The starting design was a 116-residue nanobody (VHH) against an AraC family transcriptional regulator from Sphingobium.

Target: MTDTPTLSEVADKLHIAQRTLIRRLGRLGTTYQEITDRFLFCRAREMLENDQLAIKEIAAAIGFDDPANFGKAFKRWCGMSPGSYRKQRQDMGGTGPALSAETH

Starting design: QVQLQESGGGLVQAGGSLRLSCVASGRIDDSDTSVWFRQAPGKERKFVAAIYRSFTNYAESVKGRFTISRDNAKNTVHLQMNSLKPEDTAVYYCHSYDERTDEDYWGKGTQVTVSS

Co-folded model of the target and the binder:
């Protein structure tokens, strides 16, 4: 997975000024940061479903140099740590009360 | 520094609705993540729903029944709970996470009781 392009790089590829791209995204109710955050979050969630991948490996694969920064970003995106998210999904296959999570 | 206060809990019949509110006394902006957790007696605290800008995330057991929303002008986060079940009985806690400072803030909780 390659790094997410910058706003400037996207604007250049589309042959428009950065301010035009910002304005167009604003009319759609979003920002470039929000789009890239959503892409990275979706990728991280897909990878978290693979129990063979350590959190550190996922962070590196989606472009975070520091696993701690990935953890903070993931918590910002969905309200829980990557580890807690993985554990919650495991509980969805169990027979206990809804959302009773086991700690890894 | 942020202080959080939940309200809107109470006793309701199964199938009913409640709307929880969480008012912040400090400054919160759209870079913060707001979360609802719940804790049933004798159980560990469990994630319910979160909101960050346009991102929402829900526990599977509440999807389609619960809706989280945020009013930044009033520093308030809401949890609309519809089609309530006895399994939803818990103390509901409001939580705020600020990635910039890596700080967590918690409210004192509000009791929700759903009778069958």
């Amino acid at each position: 997975m390659t790094d997410t392009p910058t706003l400037s790089e996207v604007a250049d590829k589309l042959h428009i000024a950065q301010r035009t791209l910002i304005r167009r995204l604003g009319r759609l109710g979003t920002t470039y940061q929000e789009i890239t955050d959503r892409f990275l979050f979706c990728r991280a969630r897909e990878m978290l479903e693979n129990d063979q991948l350590a959190i550190k490996e996922i962070a590196a694969a989606i472009g975070f140099d520091d696993p701690a920064n990935f953890g903070k970003a993931f918590k910002r995106w969905c309200g829980m740590s990557p580890g807690s998210y993985r554990k919650q999904r495991q509980d969805m296959g169990g027979t206990g009360p809804a959302l009773s999570a086991e700690t890894h | 520094q942020v202080q959080l206060q939940e309200s809107g809990g109470g006793l309701v019949q199964a199938g009913g609705s409640l709307r929880l509110s969480c008012v912040a006394s400090g400054r919160i902006d759209d870079s913060d993540t707001s979360v609802w957790f719940r804790q049933a007696p004798g159980k560990e605290r469990k994630f319910v729903a979160a909101i960050y800008r346009s991102f929402t995330n829900y526990a599977e057991s509440v999807k389609g029944r619960f809706t989280i929303s945020r009013d930044n002008a009033k520093n308030t986060v809401h949890l609309q709970m519809n089609s309530l079940k006895p399994e939803d009985t818990a103390v509901y806690y409001c939580h705020s996470y600020d990635e910039r400072t890596d700080e967590d803030y918690w409210g004192k909780g509000t009791q929700v009781t759903v009778s069958s």

Numbering is sequential along each chain rather than by an antibody scheme. All structures and effects described here were computed, and none was measured experimentally.

The nanobody sat mainly against target residues K72 to M80. Its CDR1 and CDR3 loops converged on target R76, and CDR3 also met K72 and K75. CDR2 lay against target W77 and C78 and reached E34, R38 and F41. Each variant was compared with its parent, the best design up to that point.

## Variant 1: D32Y/V35I

In CDR1, D32 had no steady target contact, while V35 rested against target G79. With D32Y/V35I on the binder, predicted binding fell sharply. No reliable pose emerged. Isoleucine may have crowded the target backbone at the glycine, but the two mutations were not separated here.

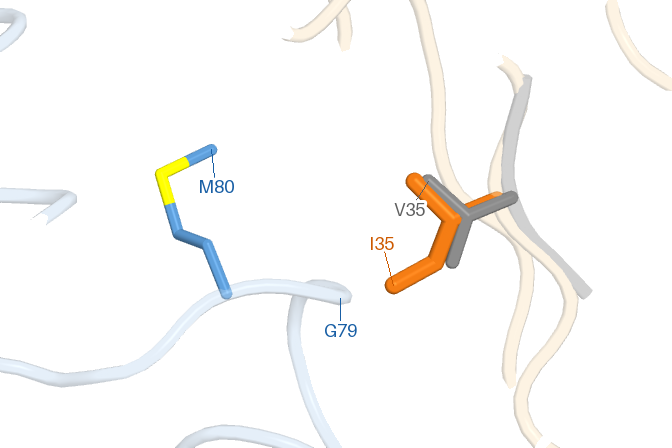
V35I overlaid on the parent's pose near target G79 and M80, with the old side chain gray, the new one orange and target residues blue. Each close-up shows one of several predicted models, with close polar atoms joined by dashes; the discussion ignores those that don't recur across predictions.

## Variant 2: Y97F/D104Q

In CDR3, Y97 lay against target K75 and R76, and D104 formed a salt bridge with K75. There was reason to expect much weaker binding from Y97F/D104Q. The model could not place the binder with confidence. Losing the tyrosine hydroxyl, the negative charge or both may have been costly on this basic patch.

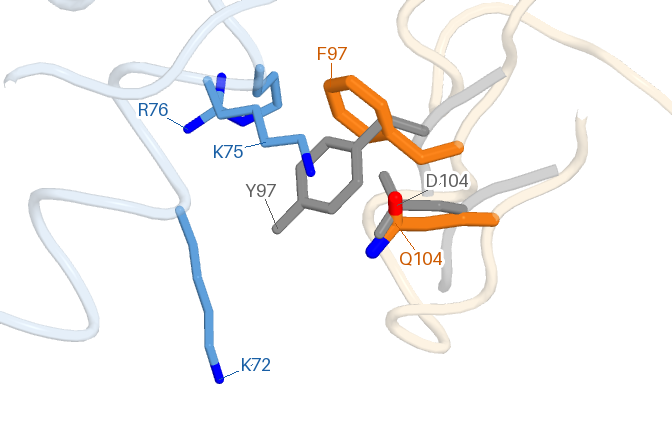
Y97F/D104Q overlaid on the parent's pose beside target K72, K75 and R76.

## Variant 3: Y52S/N57I

In CDR2, Y52 hydrogen-bonded to target R76 and pressed against R76 and W77, while N57 touched target C78 and hydrogen-bonded to its backbone. In the model, Y52S/N57I made the binder far less sticky toward the target. Its position became uncertain. Serine lacks the aromatic surface and isoleucine cannot form a side-chain hydrogen bond, so either could have been responsible.

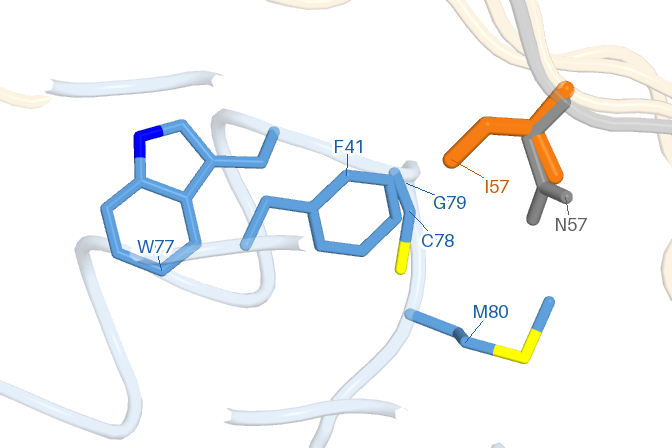
N57I overlaid on the parent's pose near target F41, W77 and C78.

## Variant 4: R53K/A59W

Binder R53 only grazed target T31 and E34, and A59 touched target L99. Predicted binding rose with R53K/A59W, and this variant became the parent.

K53 made no steady contact, whereas W59 nestled among target Y85, Q88, R89, M92, A98 and L99. The pose shifted, and the framework joined in: binder E44 formed a salt bridge with target K87, and binder K46 formed one with D91 while lying against Q88. The large indole probably filled space that alanine left open, although it was not tested alone.

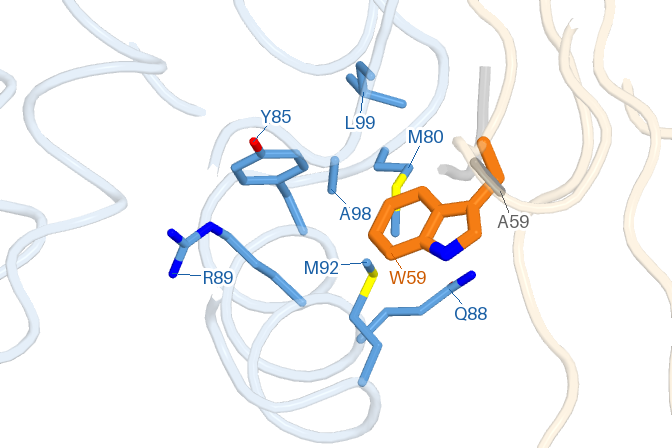
A59W among target Y85, Q88, R89, M92, A98 and L99.

## Variant 5: F55R

Binder F55 lay against target D37, R38, F41 and W77. F55R was expected to weaken binding greatly, and it yielded no dependable pose. Arginine likely fitted poorly because it replaced aromatic packing with a positive charge beside target R38.

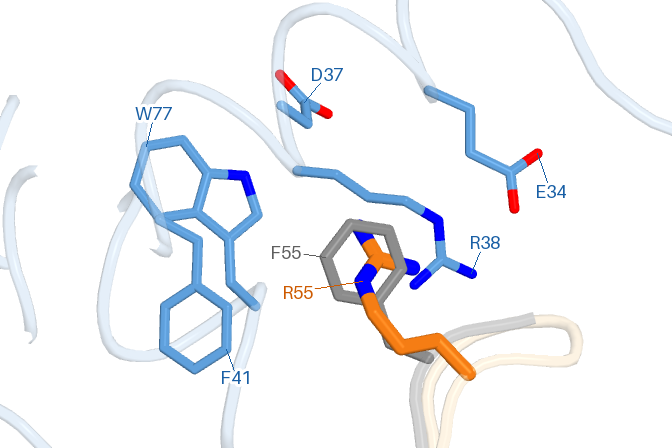
F55R overlaid on the parent's pose among target E34, D37, R38, F41 and W77.

## Variant 6: D104S

Binder D104 supplied the salt bridge to target K75. D104S left the modelled binder far less sticky, with no well-defined placement. This single mutation suggested that the charge pair was important, and that its loss could have sufficed to explain variant 2.

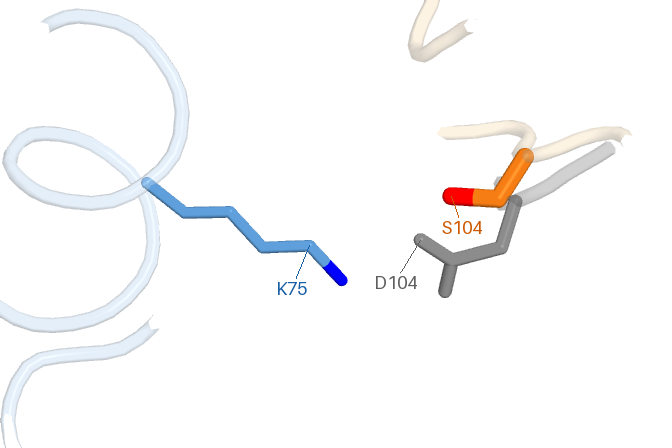
D104S overlaid on the parent's pose beside target K75.

## Variant 7: N57L/W59L

Binder N57 now touched target F41 and hydrogen-bonded to the W77 backbone, while W59 occupied the site around target Y85, M92 and L99. With N57L/W59L, computed binding dropped steeply. No credible pose was found. Leucine offers neither the amide of asparagine nor the breadth of tryptophan, and either loss may have mattered.

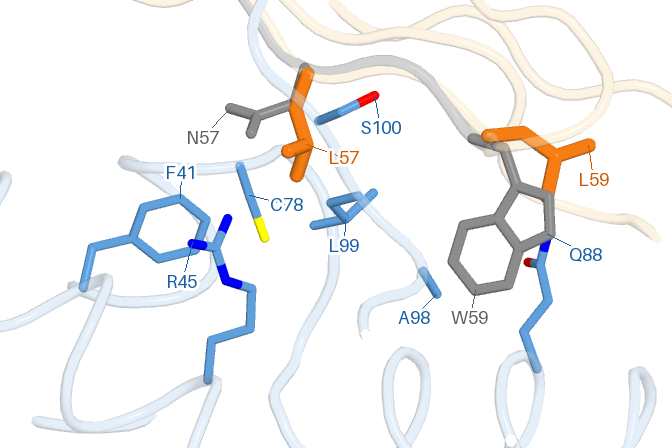
N57L/W59L overlaid on the parent's pose near target F41, C78, Q88 and L99.

## Variant 8: Y58M/E99A

Binder Y58 touched target E102 and shared a backbone hydrogen bond with S100. Binder E99 lay against target K72 and R76, with a salt bridge to R76 and a hydrogen bond to the A73 backbone. There was reason to expect stronger binding from Y58M/E99A, and both mutations were carried forward.

M58 kept the contacts of the tyrosine, while A99 only touched R76. Binder N57 gained contact with target L99 and a hydrogen bond to the C78 backbone. However, binder Y52 lost its hydrogen bond to R76, and binder R100 came close to that like-charged residue. These contacts did not readily explain the improvement.

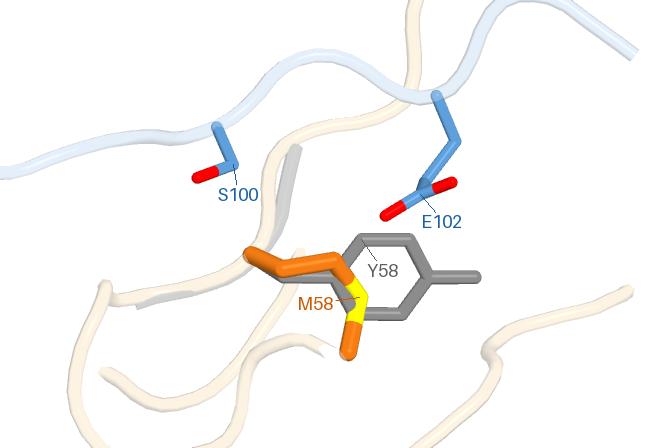
Y58M beside target S100 and E102.

## Variant 9: N57Y

Binder N57 sat against target F41 and L99 and hydrogen-bonded to the backbones of W77 and C78. In the model, N57Y rendered the binder much less sticky. Of those contacts, Y57 kept only F41, and binder E60 lost touch with target A98. The site appeared to need a compact amide able to engage the target backbone, consistent with the earlier isoleucine and leucine variants.

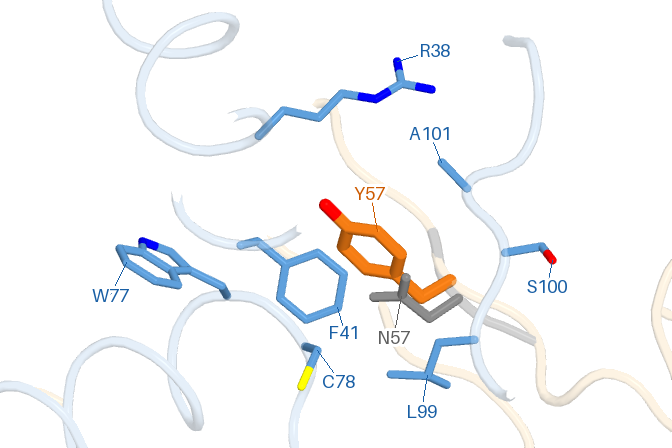
N57Y near target F41, W77, C78 and L99.

## Variant 10: T33V/N57D

Binder T33 touched target R76 and hydrogen-bonded to its backbone, while N57 bonded to the backbones of target W77 and C78. Predicted binding was far lower with T33V/N57D, and the pose could not be resolved. Each mutation roughly preserves shape but removes a hydrogen-bond donor, so either may have left a target carbonyl unpaired.

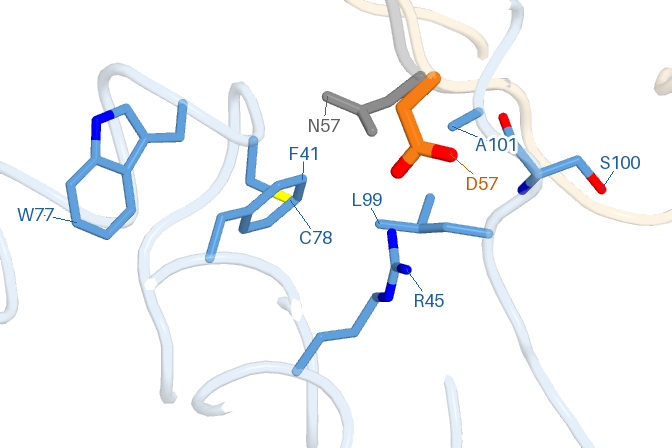
N57D overlaid on the parent's pose near target R45, W77 and C78.

## Variant 11: S54V

Binder S54 hydrogen-bonded to target E34 and R38. S54V was expected to strengthen binding, and it became the new parent.

V54 rested against target G29 and formed a backbone hydrogen bond with H104. Binder K53 gained a salt bridge with target E34, and F55 traded D37 and F41 for E34. Binder N57 also left F41. Valine seemed to reseat CDR2 in an arrangement that outweighed the lost serine bonds.

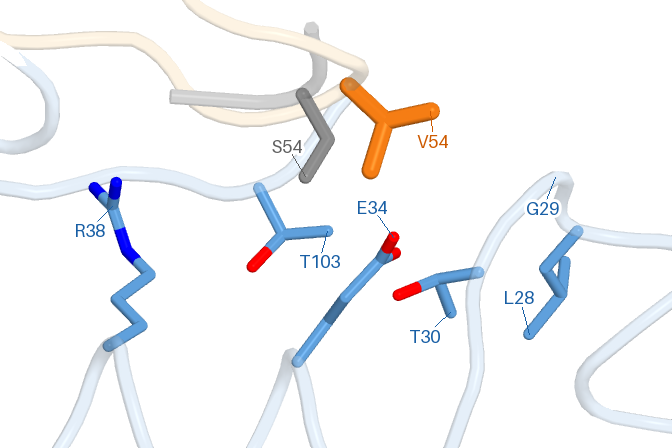
S54V near target G29, E34, R38 and T103.

## Variant 12: T56N/D104N

The backbone of binder T56 hydrogen-bonded to target R38 and E102, and binder D104 paired with target K75. T56N/D104N made the binder less sticky in the model.

N56 had no steady contact, and N104 kept a hydrogen bond to K75 without the charge pairing. Binder F55 and N57 returned to target F41, while the K53 salt bridge and the V54 contact with G29 disappeared. The loop rearrangement and the lost charge could both have contributed.

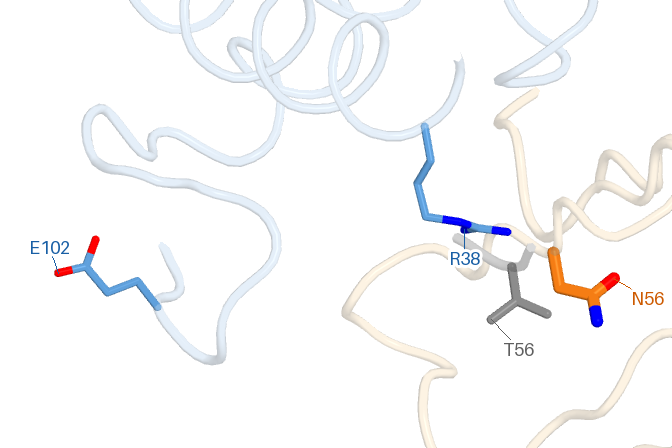
T56N beside target R38 and E102.

## Variant 13: M58Y

Binder M58 shared a backbone hydrogen bond with target S100. With the reversion M58Y, predicted binding was about level, and methionine was retained. Y58 only brushed target E102, and binder N57 lost its packing against C78. This tolerance hinted that E99A drove the gain in variant 8, although the parent had since changed.

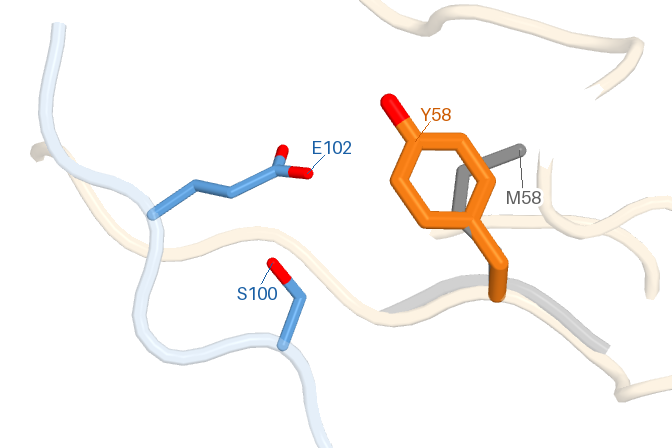
M58Y beside target S100 and E102.

## Variant 14: V54G

Binder V54 touched target G29 and bonded to the H104 backbone. There was reason to expect weaker binding from V54G. G54 held no steady contact, and binder F55 lost target E34. As with serine, the smaller residue probably lacked the nonpolar bulk to settle the loop against G29.

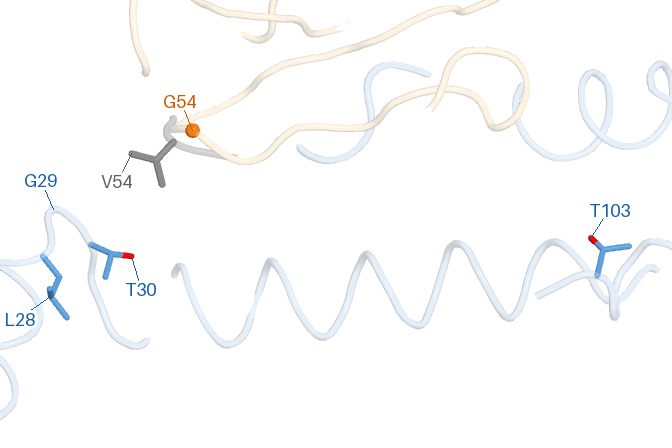
V54G near target L28, G29, T30 and T103.

## Variant 15: V54P/F55S

Binder V54 contacted target G29 and H104, while F55 lay against target E34, R38, W77 and T103. V54P/F55S rendered the modelled binder less sticky.

P54 kept the backbone bond to H104 and touched E34 and T103 in place of G29, whereas S55 only skimmed R38, E102 and T103. Loss of the aromatic ring was a plausible cause, in line with F55R, but an effect of proline could not be excluded.

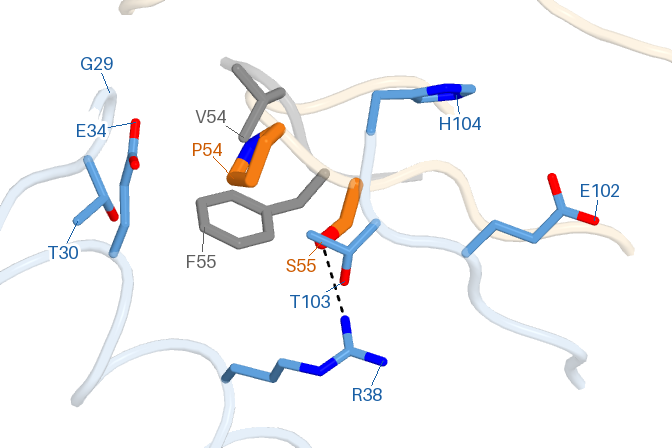
V54P/F55S near target G29, E34, R38, T103 and H104.

## Variant 16: D32Y

Binder D32 had no steady target contact. With D32Y alone, computed binding was essentially unchanged, and the parent was kept. Y32 likewise stayed clear of the target. This pointed to V35I as the likelier cause of the drop in variant 1, albeit in a different parent.

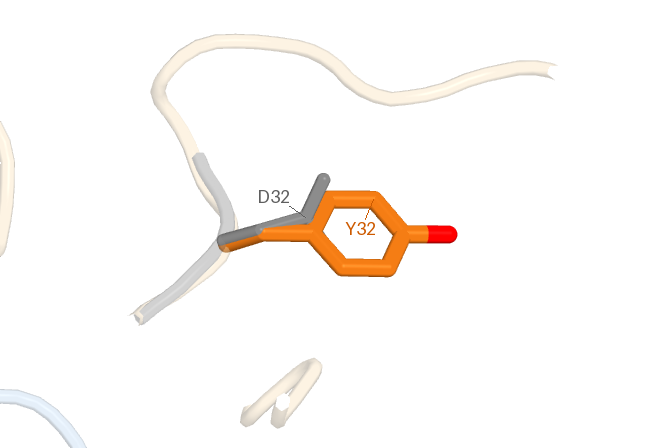
D32Y, with no target residue close enough to be drawn.

## Final design and target preferences

The best design was variant 11, which carried R53K/S54V/Y58M/A59W/E99A. It had a confidently modelled interface and was predicted to bind far better than the starting design.

Final design: QVQLQESGGGLVQAGGSLRLSCVASGRIDDSDTSVWFRQAPGKERKFVAAIYKVFTNMWESVKGRFTISRDNAKNTVHLQMNSLKPEDTAVYYCHSYDARTDEDYWGKGTQVTVSS

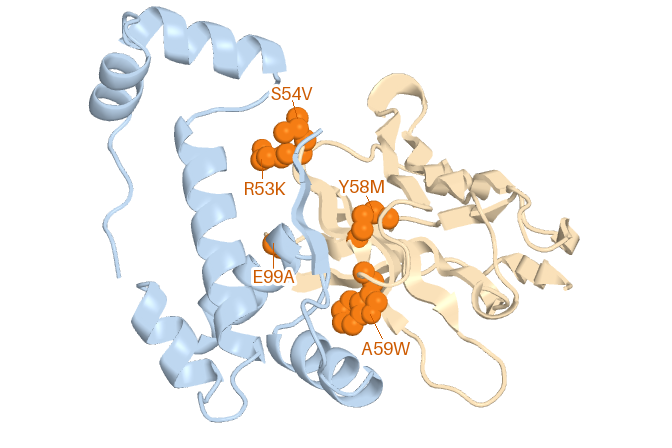
The whole final complex, with the target pale blue, the binder pale orange and side chains that differ from the start shown as orange spheres.

The predictions favored a binder anchored mainly through CDR2 and CDR3. Single mutations gave the clearest support for a small, branched nonpolar residue at binder position 54 against target G29, an aromatic ring at 55 against R38 and W77, asparagine at 57 to engage the backbone near W77, and an acid at 104 opposite K75.

Paired mutations gave less direct support for a large aromatic residue at binder position 59, among target Y85, M92 and L99, and a small residue at 99 beside target R76. They also argued for keeping binder T33, V35, Y52, T56 and Y97. Positions 32 and 58 tolerated the alternatives tried.

The models disfavored a positive charge at binder position 55, a bulky or nonpolar residue at 57, glycine at 54 and loss of the negative charge at 104.